The target is a bacterial PpiC domain-containing protein.

Target sequence: MTMKNEPDHIQVQHILIAFSGSLPGQPVKRNQEQARALAYDLLKQAQEGADFDALVRNYTDDQAPGIYGMSNLGVSPARGEYPRNQMVAAFGDTGFPLEVGQVGIADYDPRTSPYGWHIVKRLK

Starting nanobody, numbered sequentially: QVQLQESGGGLVQAGGSLRLSCAASGNDISYQLMGWYRQAPGKEREFVAAINWRDITNYADSVKGRFTISRDNAKNTVYLQMNSLKPEDTAVYYCASIMVNYWGQGTQVTVSS

Predicted structure:
């Protein structure tokens, strides 16, 4: 999906799968290889219809329920929304192309997804 | 818009205590991974403490046992209680909402020997 079809505002829910050293102050023991394997297993479960709220509560290294509102580039944020360009790029780059209800994944990248893997579901 | 505002810094003698506050506006921080960082002159910013949505806390080794992070959801505020302060704790202290990359402006803590 390209930026041409992206909405001005979205709400996403995500699971963060971090690895040792990737998330400040969190004592995550898994290494990068283990994090990737877990993240893709969770992506598969979510796409097959598993309860996403439960997956977040059970696995996230961020917070539950893991819900974030965002405004797209050049759009004024609504109350409680974060500008896309202020957030870790993984959120927007994965979330804005998704259709409502669709689940995608952001791979770890030192610049655009520095904390690990994000399994992202677009809620709105 | 989301803002984080630190307060409570100042000058204190070694062995003393300070309590830093980080008040959030524009969002509810009760679910967020919140942290305190510090930066001394000429040094890189370093992690101090974090608290997650389940109130599980983590600390840098250099402050463990002396500093306590906590939060008050009713006030949308995160705290850093700093006890047994040392000159080495002198720094600008920053509050952060880590996942959304929001930072306060910082508050100066100076510990005199």
């Amino acid at each position: 999906m390209t930026m041409k079809n992206e909405p001005d505002h979205i709400q996403v829910q995500h699971i963060l799968i971090a690895f040792s050293g990737s998330l400040p102050g969190q004592p995550v023991k898994r290494n990068q290889e283990q994090a990737r394997a877990l993240a893709y297993d969770l992506l598969k479960q979510a796409q097959e219809g598993a309860d996403f709220d439960a997956l977040v509560r059970n696995y996230t290294d961020d917070q539950a329920p893991g819900i974030y509102g965002m405004s797209n580039l050049g759009v004024s944020p609504a109350r409680g929304e974060y500008p896309r360009n202020q957030m870790v790029a993984a959120f927007g780059d994965t979330g804005f192309p998704l259709e409502v209800g669709q689940v995608g994944i952001a791979d770890y990248d030192p610049r655009t997804s520095p904390y690990g893997w994000h399994i992202v579901k677009r809620l709105k | 818009q989301v803002q984080l505002q630190e307060s409570g810094g100042g000058l204190v003698q070694a062995g003393g205590s300070l309590r830093l506050s980080c008040a959030a506006s524009g969002n509810d921080i009760s679910y967020q991974l919140m942290g305190w960082y510090r930066q001394a002159p000429g040094k890189e910013r370093e992690f101090v403490a974090a608290i997650n949505w389940r109130d599980i806390t983590n600390y840098a080794d250099s402050v463990k046992g002396r500093f306590t992070i906590s939060r008050d959801n009713a006030k949308n505020t995160v705290y850093l209680q700093m006890n047994s302060l040392k000159p080495e704790d002198t720094a600008v202290y920053y509050c952060a909402s880590i996942m959304v990359n929001y930072w306060g402006q910082g508050t100066q803590v100076t510990v005199s020997s």

All structures and binding outcomes here are computed predictions rather than measurements.

## Mutant 1: Y31N

With Y31N applied, binding is predicted to be enhanced. In CDR1, Asn31 rests against the target's Gln63 just as Tyr31 does, so that contact apparently needs no aromatic ring. The binder's Asn27 also gains a hydrogen bond to the backbone of target Gly80, which may contribute. This mutant becomes the incumbent, the best design so far.

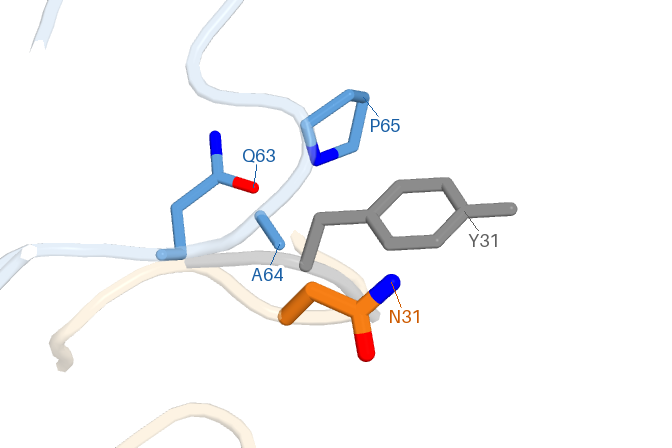
Y31N beside target Gln63, Ala64 and Pro65, with the old side chain gray, the new one orange and target residues blue. In every panel, a dashed line is a polar contact in that particular model; some don't hold up in repeat predictions, and the text doesn't count them.

## Mutant 2: I56S

Introduced into the incumbent, I56S produces no net change in predicted binding. Neither isoleucine nor serine at this CDR2 position keeps steady contact with the target, which probably explains the indifference. The binder's Asn27 loses its bond to target Gly80 without evident cost. The incumbent stays.

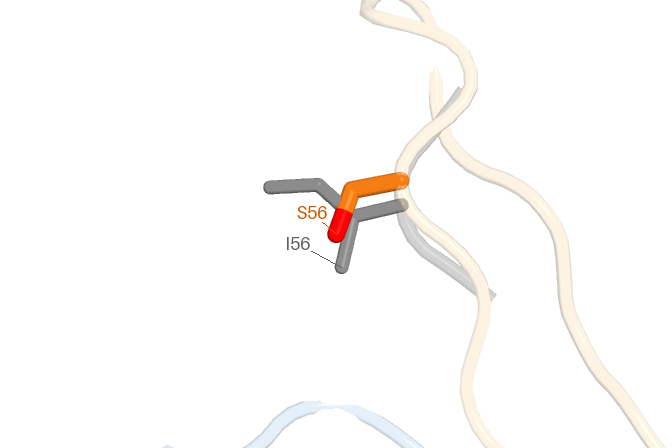
I56S, with no target residue near enough to draw.

## Mutant 3: G26A

With G26A, the binder is expected to grip about as well. Gly26 in CDR1 shares a backbone hydrogen bond with target Gly80, whereas alanine only grazes it. The binder's Val2 and Asn27 also give up, respectively, packing and a hydrogen bond with target Tyr82. These contacts seem dispensable, but the substitution offers no advantage and is dropped.

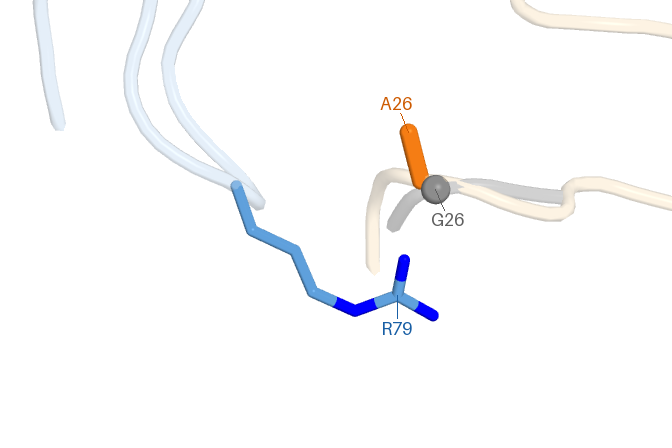
G26A near target Arg79.

## Mutant 4: V100Y

With V100Y, predicted binding weakens sharply. Val100 in CDR3 nestles among the target's Tyr68, Tyr82 and Met87. The tyrosine mutant yields no reliable pose, so its contacts cannot be read. A plausible inference is that this hydrophobic niche fits a compact side chain and cannot take a large ring. Valine stays.

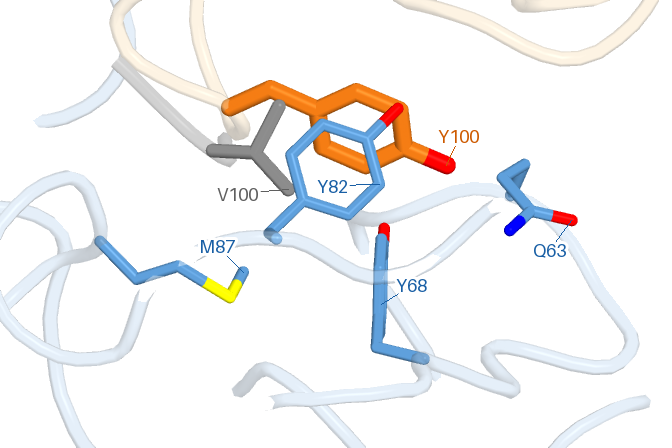
V100Y with target Gln63, Tyr68, Tyr82 and Met87.

## Mutant 5: L33H

With L33H applied, binding is presumably reduced. Leu33 in CDR1 lies against Leu23 and Gln26 of a target loop. Histidine trades this packing for a hydrogen bond to the backbone of target Pro24, and the binder's Met99 loses touch with target Leu16. The polar contact appears a poor exchange for leucine's nonpolar fit, and the incumbent stands.

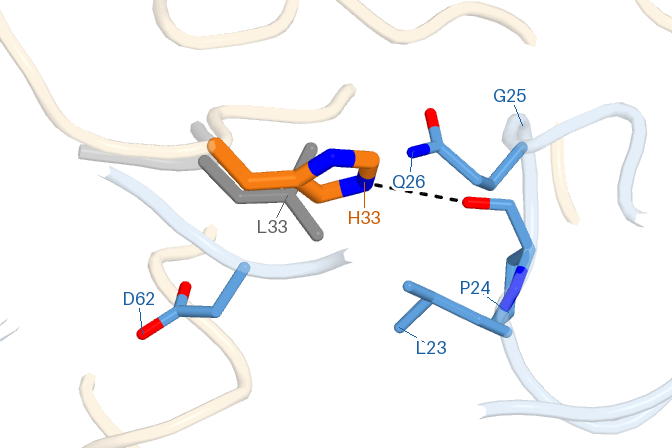
L33H beside target Leu23, Pro24, Gly25, Gln26 and Asp62.

## Mutant 6: L33E

Introduced into the incumbent, L33E produces a predicted loss in binding. Glutamate touches target Gly25 and hydrogen-bonds to its backbone, but abandons target Leu23 and Gln26. The binder's Asn27 also loses its bonds to target Gly80 and Tyr82. New backbone bonds elsewhere do not compensate, perhaps because a carboxylate is costly to strip of water. Leucine is kept.

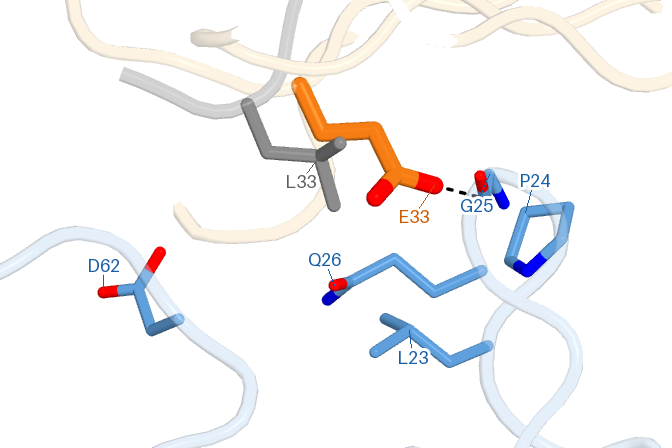
L33E beside target Leu23, Pro24, Gly25, Gln26 and Asp62.

## Mutant 7: N27V

With N27V, the modelled grip on the target is about the same. Asn27 in CDR1 packs against and hydrogen-bonds to target Gly80 and Tyr82, while valine merely brushes Tyr82. The binder's Gln32 loses its bond to that tyrosine too. These polar contacts may be worth little because water can replace them. The incumbent is unchanged.

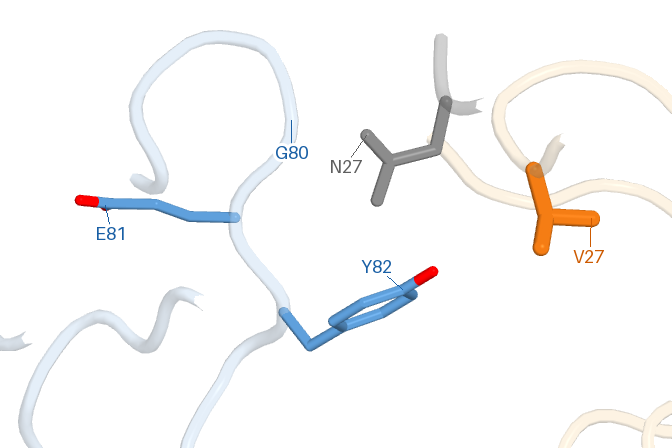
N27V near target Gly80, Glu81 and Tyr82.

## Mutant 8: L33V

With L33V, computed binding falls steeply. Valine is hydrophobic but shorter than leucine, and it makes no lasting contact with target Leu23, Gln26 or anything else. The binder's Asn27 loses its hydrogen bonds as well. Position 33 therefore seems to need reach as well as nonpolar character, and the mutant is discarded.

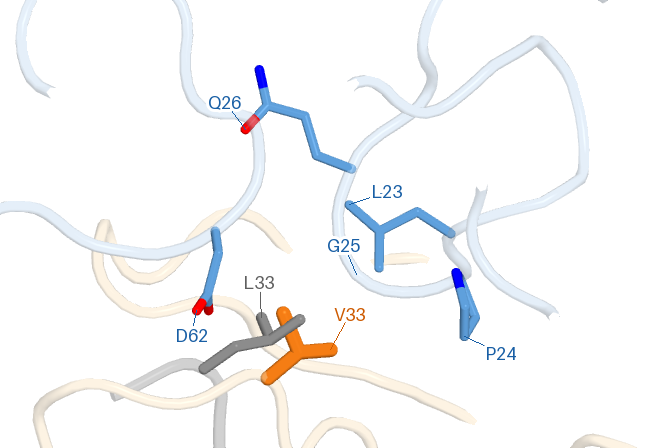
L33V with target Leu23, Pro24, Gly25, Gln26 and Asp62.

## Mutant 9: I98L

With I98L applied, binding is predicted to be enhanced. Both isomers pack against target Pro24 and Tyr115 from CDR3. The binder's Met99 gains a backbone hydrogen bond with target Val88 while leaving target His14, and the binder's Trp53 loses its bond to target Asp62. Leucine branches farther from the backbone and may let CDR3 settle better. The Val88 bond cannot be the whole explanation, since it also appears in weaker position 33 mutants. The new incumbent carries Y31N+I98L.

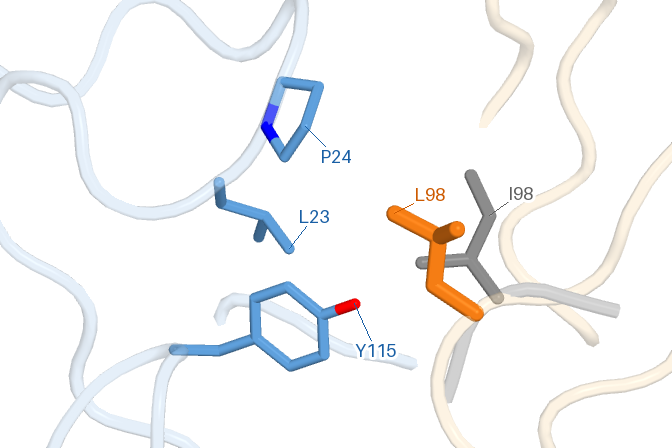
I98L beside target Leu23, Pro24 and Tyr115.

## Mutant 10: L33D

Introduced into the incumbent, L33D produces a large predicted loss in binding. Aspartate gives up the packing on target Leu23 and Gln26 and sits close to the like charge of target Asp62. In the binder's CDR3, Met99 and Val100 lose target Leu16 and Tyr68, respectively. Repulsion probably compounds the problem of a short side chain. The incumbent remains.

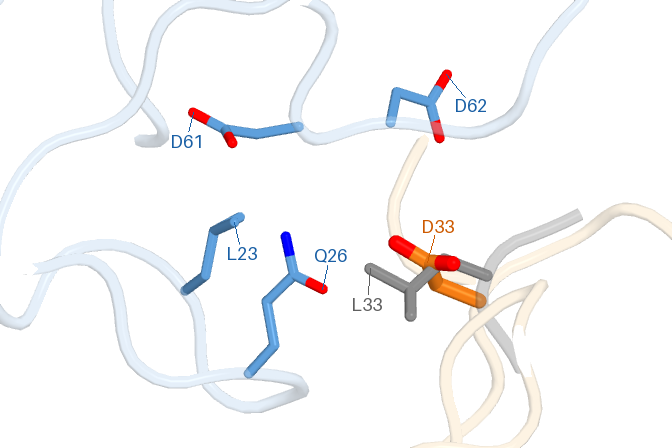
L33D among target Leu23, Gln26, Asp61 and Asp62.

## Mutant 11: N27W

With N27W, the binder is expected to hold the target about as firmly. Tryptophan leans on target Tyr82 but lacks asparagine's bonds to it and to target Gly80, and the binder's Gln32 again loses its Tyr82 bond. With both valine and tryptophan tolerated, position 27 looks permissive. Asparagine stays.

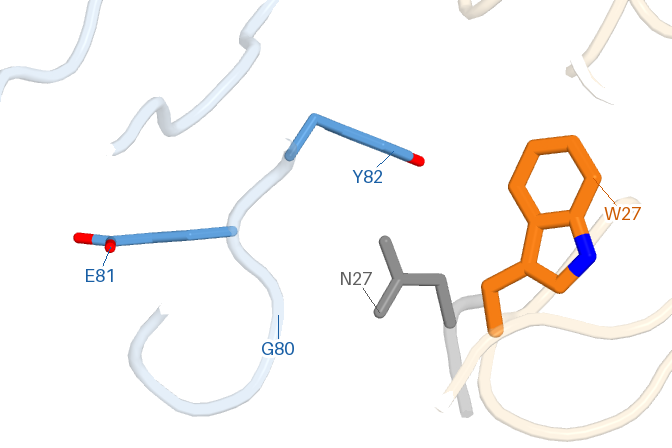
N27W near target Gly80, Glu81 and Tyr82.

## Mutant 12: L33H

With L33H, now alongside Leu98, predicted binding weakens. This time histidine retains packing on target Leu23 while bonding to the backbone of target Pro24, but it still misses target Gln26. The binder's Trp53 regains its bond to target Asp62, to no avail. Leucine's shape and nonpolar surface seem to suit this loop better, so it remains.

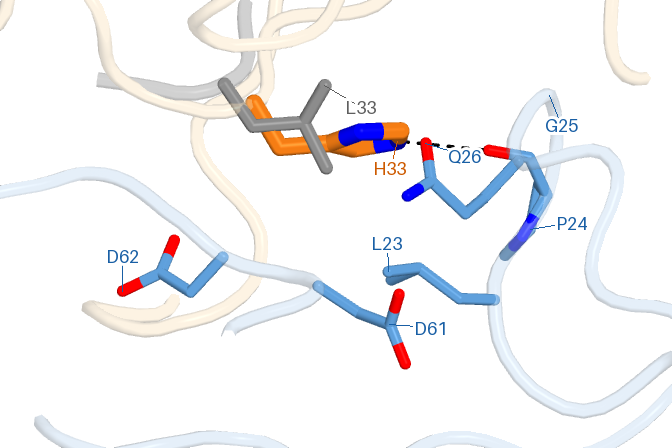
L33H with target Leu23, Pro24, Gly25, Gln26, Asp61 and Asp62.

## Mutant 13: R54Y

With R54Y applied, binding is presumably reduced. Arg54 in CDR2 hydrogen-bonds to the backbone of target Arg57, whereas tyrosine finds no steady partner. The binder's neighboring Trp53 shifts off target Ala64 and onto target Gln26 and Asp62. Arginine's long, flexible hydrogen-bond donor may help position CDR2, and it is retained.

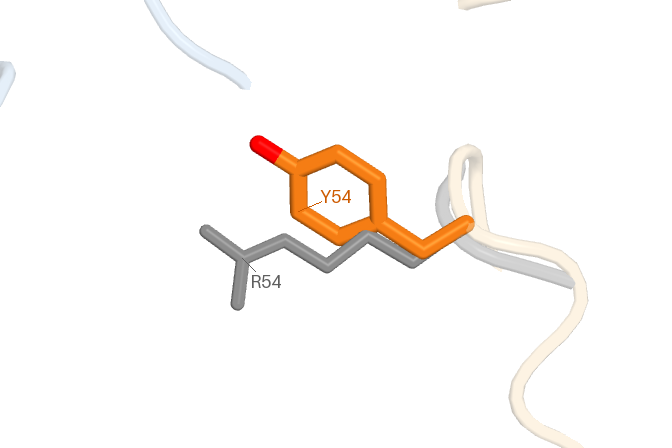
R54Y, with the old binder laid onto the new pose and no target residue near enough to draw.

## Mutant 14: Q32L

Introduced into the incumbent, Q32L produces a predicted gain in binding. Gln32 in CDR1 hydrogen-bonds to target Tyr82, while leucine instead packs against target Tyr68, with no other contacts changing. The binder's Val100 already touches that ring, so leucine likely extends a hydrophobic cluster that is worth more than the lost bond. The incumbent becomes Y31N+Q32L+I98L.

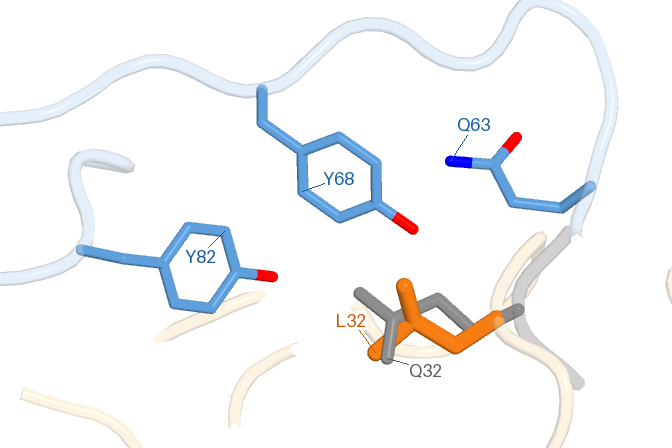
Q32L beside target Gln63, Tyr68 and Tyr82.

## Mutant 15: N101D

With N101D, the binder is predicted to grip less well. Asn101 in CDR3 hydrogen-bonds to the backbone of target Gln86, and aspartate keeps a link there through its own backbone. The binder's Arg54 loses its bond to target Arg57. The contacts do not clearly explain the drop, though replacing a neutral amide with a charge may be unfavorable. Asparagine is kept.

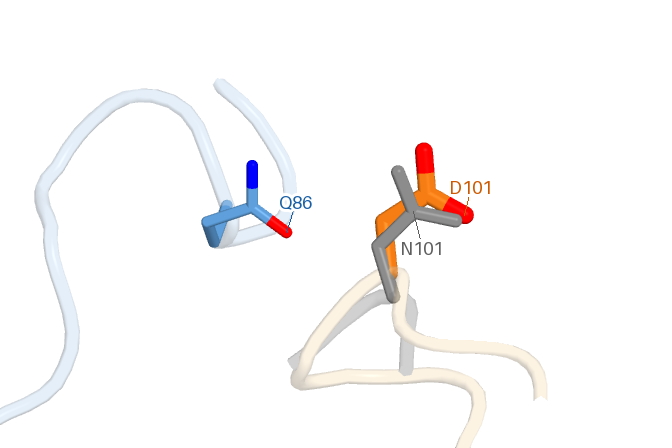
N101D beside target Gln86.

## Mutant 16: W53F

With W53F, computed binding holds steady. Phenylalanine covers target Gln63 and Ala64 as tryptophan does, suggesting that a smaller aromatic ring suffices at this CDR2 position. The incumbent keeps Trp53.

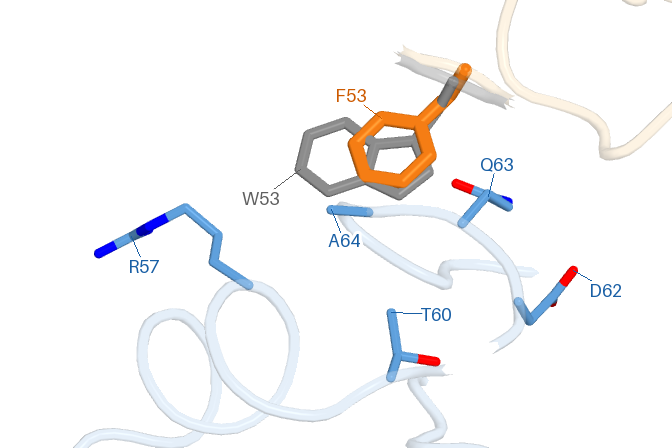
W53F near target Arg57, Thr60, Asp62, Gln63 and Ala64.

## Mutant 17: L98K

With L98K applied, binding is predicted to be greatly reduced. Lysine still lies against target Tyr115 but loses target Pro24, and a new contact between the binder's Val100 and target Met87 does not make up for it. A charged amine probably suits this nonpolar site far less than leucine or isoleucine does. Leu98 stays.

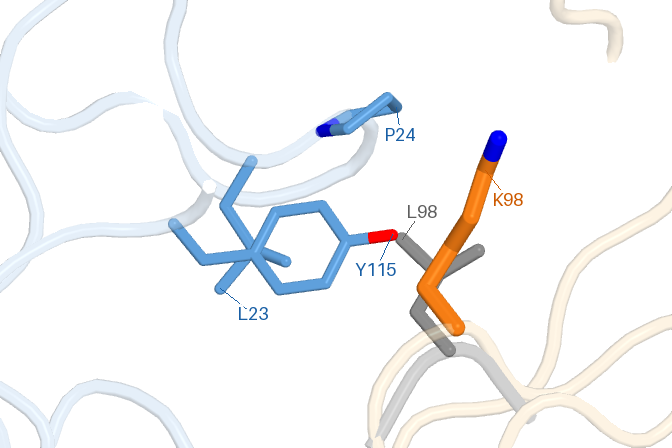
L98K beside target Leu23, Pro24 and Tyr115.

## What the predictions favor

The best design is Y31N+Q32L+I98L, predicted to bind far better than the starting nanobody, with a confidently modelled interface.

Final sequence: QVQLQESGGGLVQAGGSLRLSCAASGNDISNLLMGWYRQAPGKEREFVAAINWRDITNYADSVKGRFTISRDNAKNTVYLQMNSLKPEDTAVYYCASLMVNYWGQGTQVTVSS

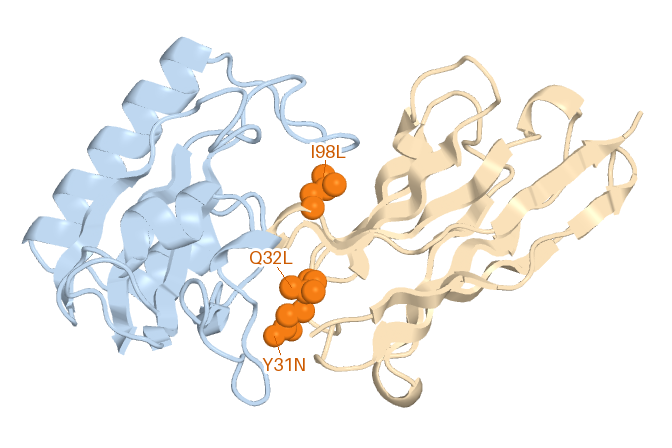
The final complex, with the target pale blue, the binder pale orange and side chains that differ from the start shown as orange spheres.

The predictions favor well-fitted aliphatic side chains in CDR1 and CDR3. On the binder, that means leucine at 33 for target Leu23 and Gln26, leucine at 98 for target Pro24 and Tyr115, and leucine at 32 with a compact valine at 100 for target Tyr68. The binder's Met99 spans target Leu16, Asp62, Phe91 and Tyr115, although it is never varied and its importance is inferred from contacts alone.

Around this core, the models prefer the binder's Arg54, a neutral Asn101 and asparagine over tyrosine at 31. Either tested aromatic serves at 53, and positions 26, 27 and 56 tolerate the substitutions tried. The changes to avoid are a bulky ring at 100, a positive charge at 98, and a shorter, polar or acidic residue at 33. At 32 and 33, nonpolar packing is predicted to serve this target better than a hydrogen bond does.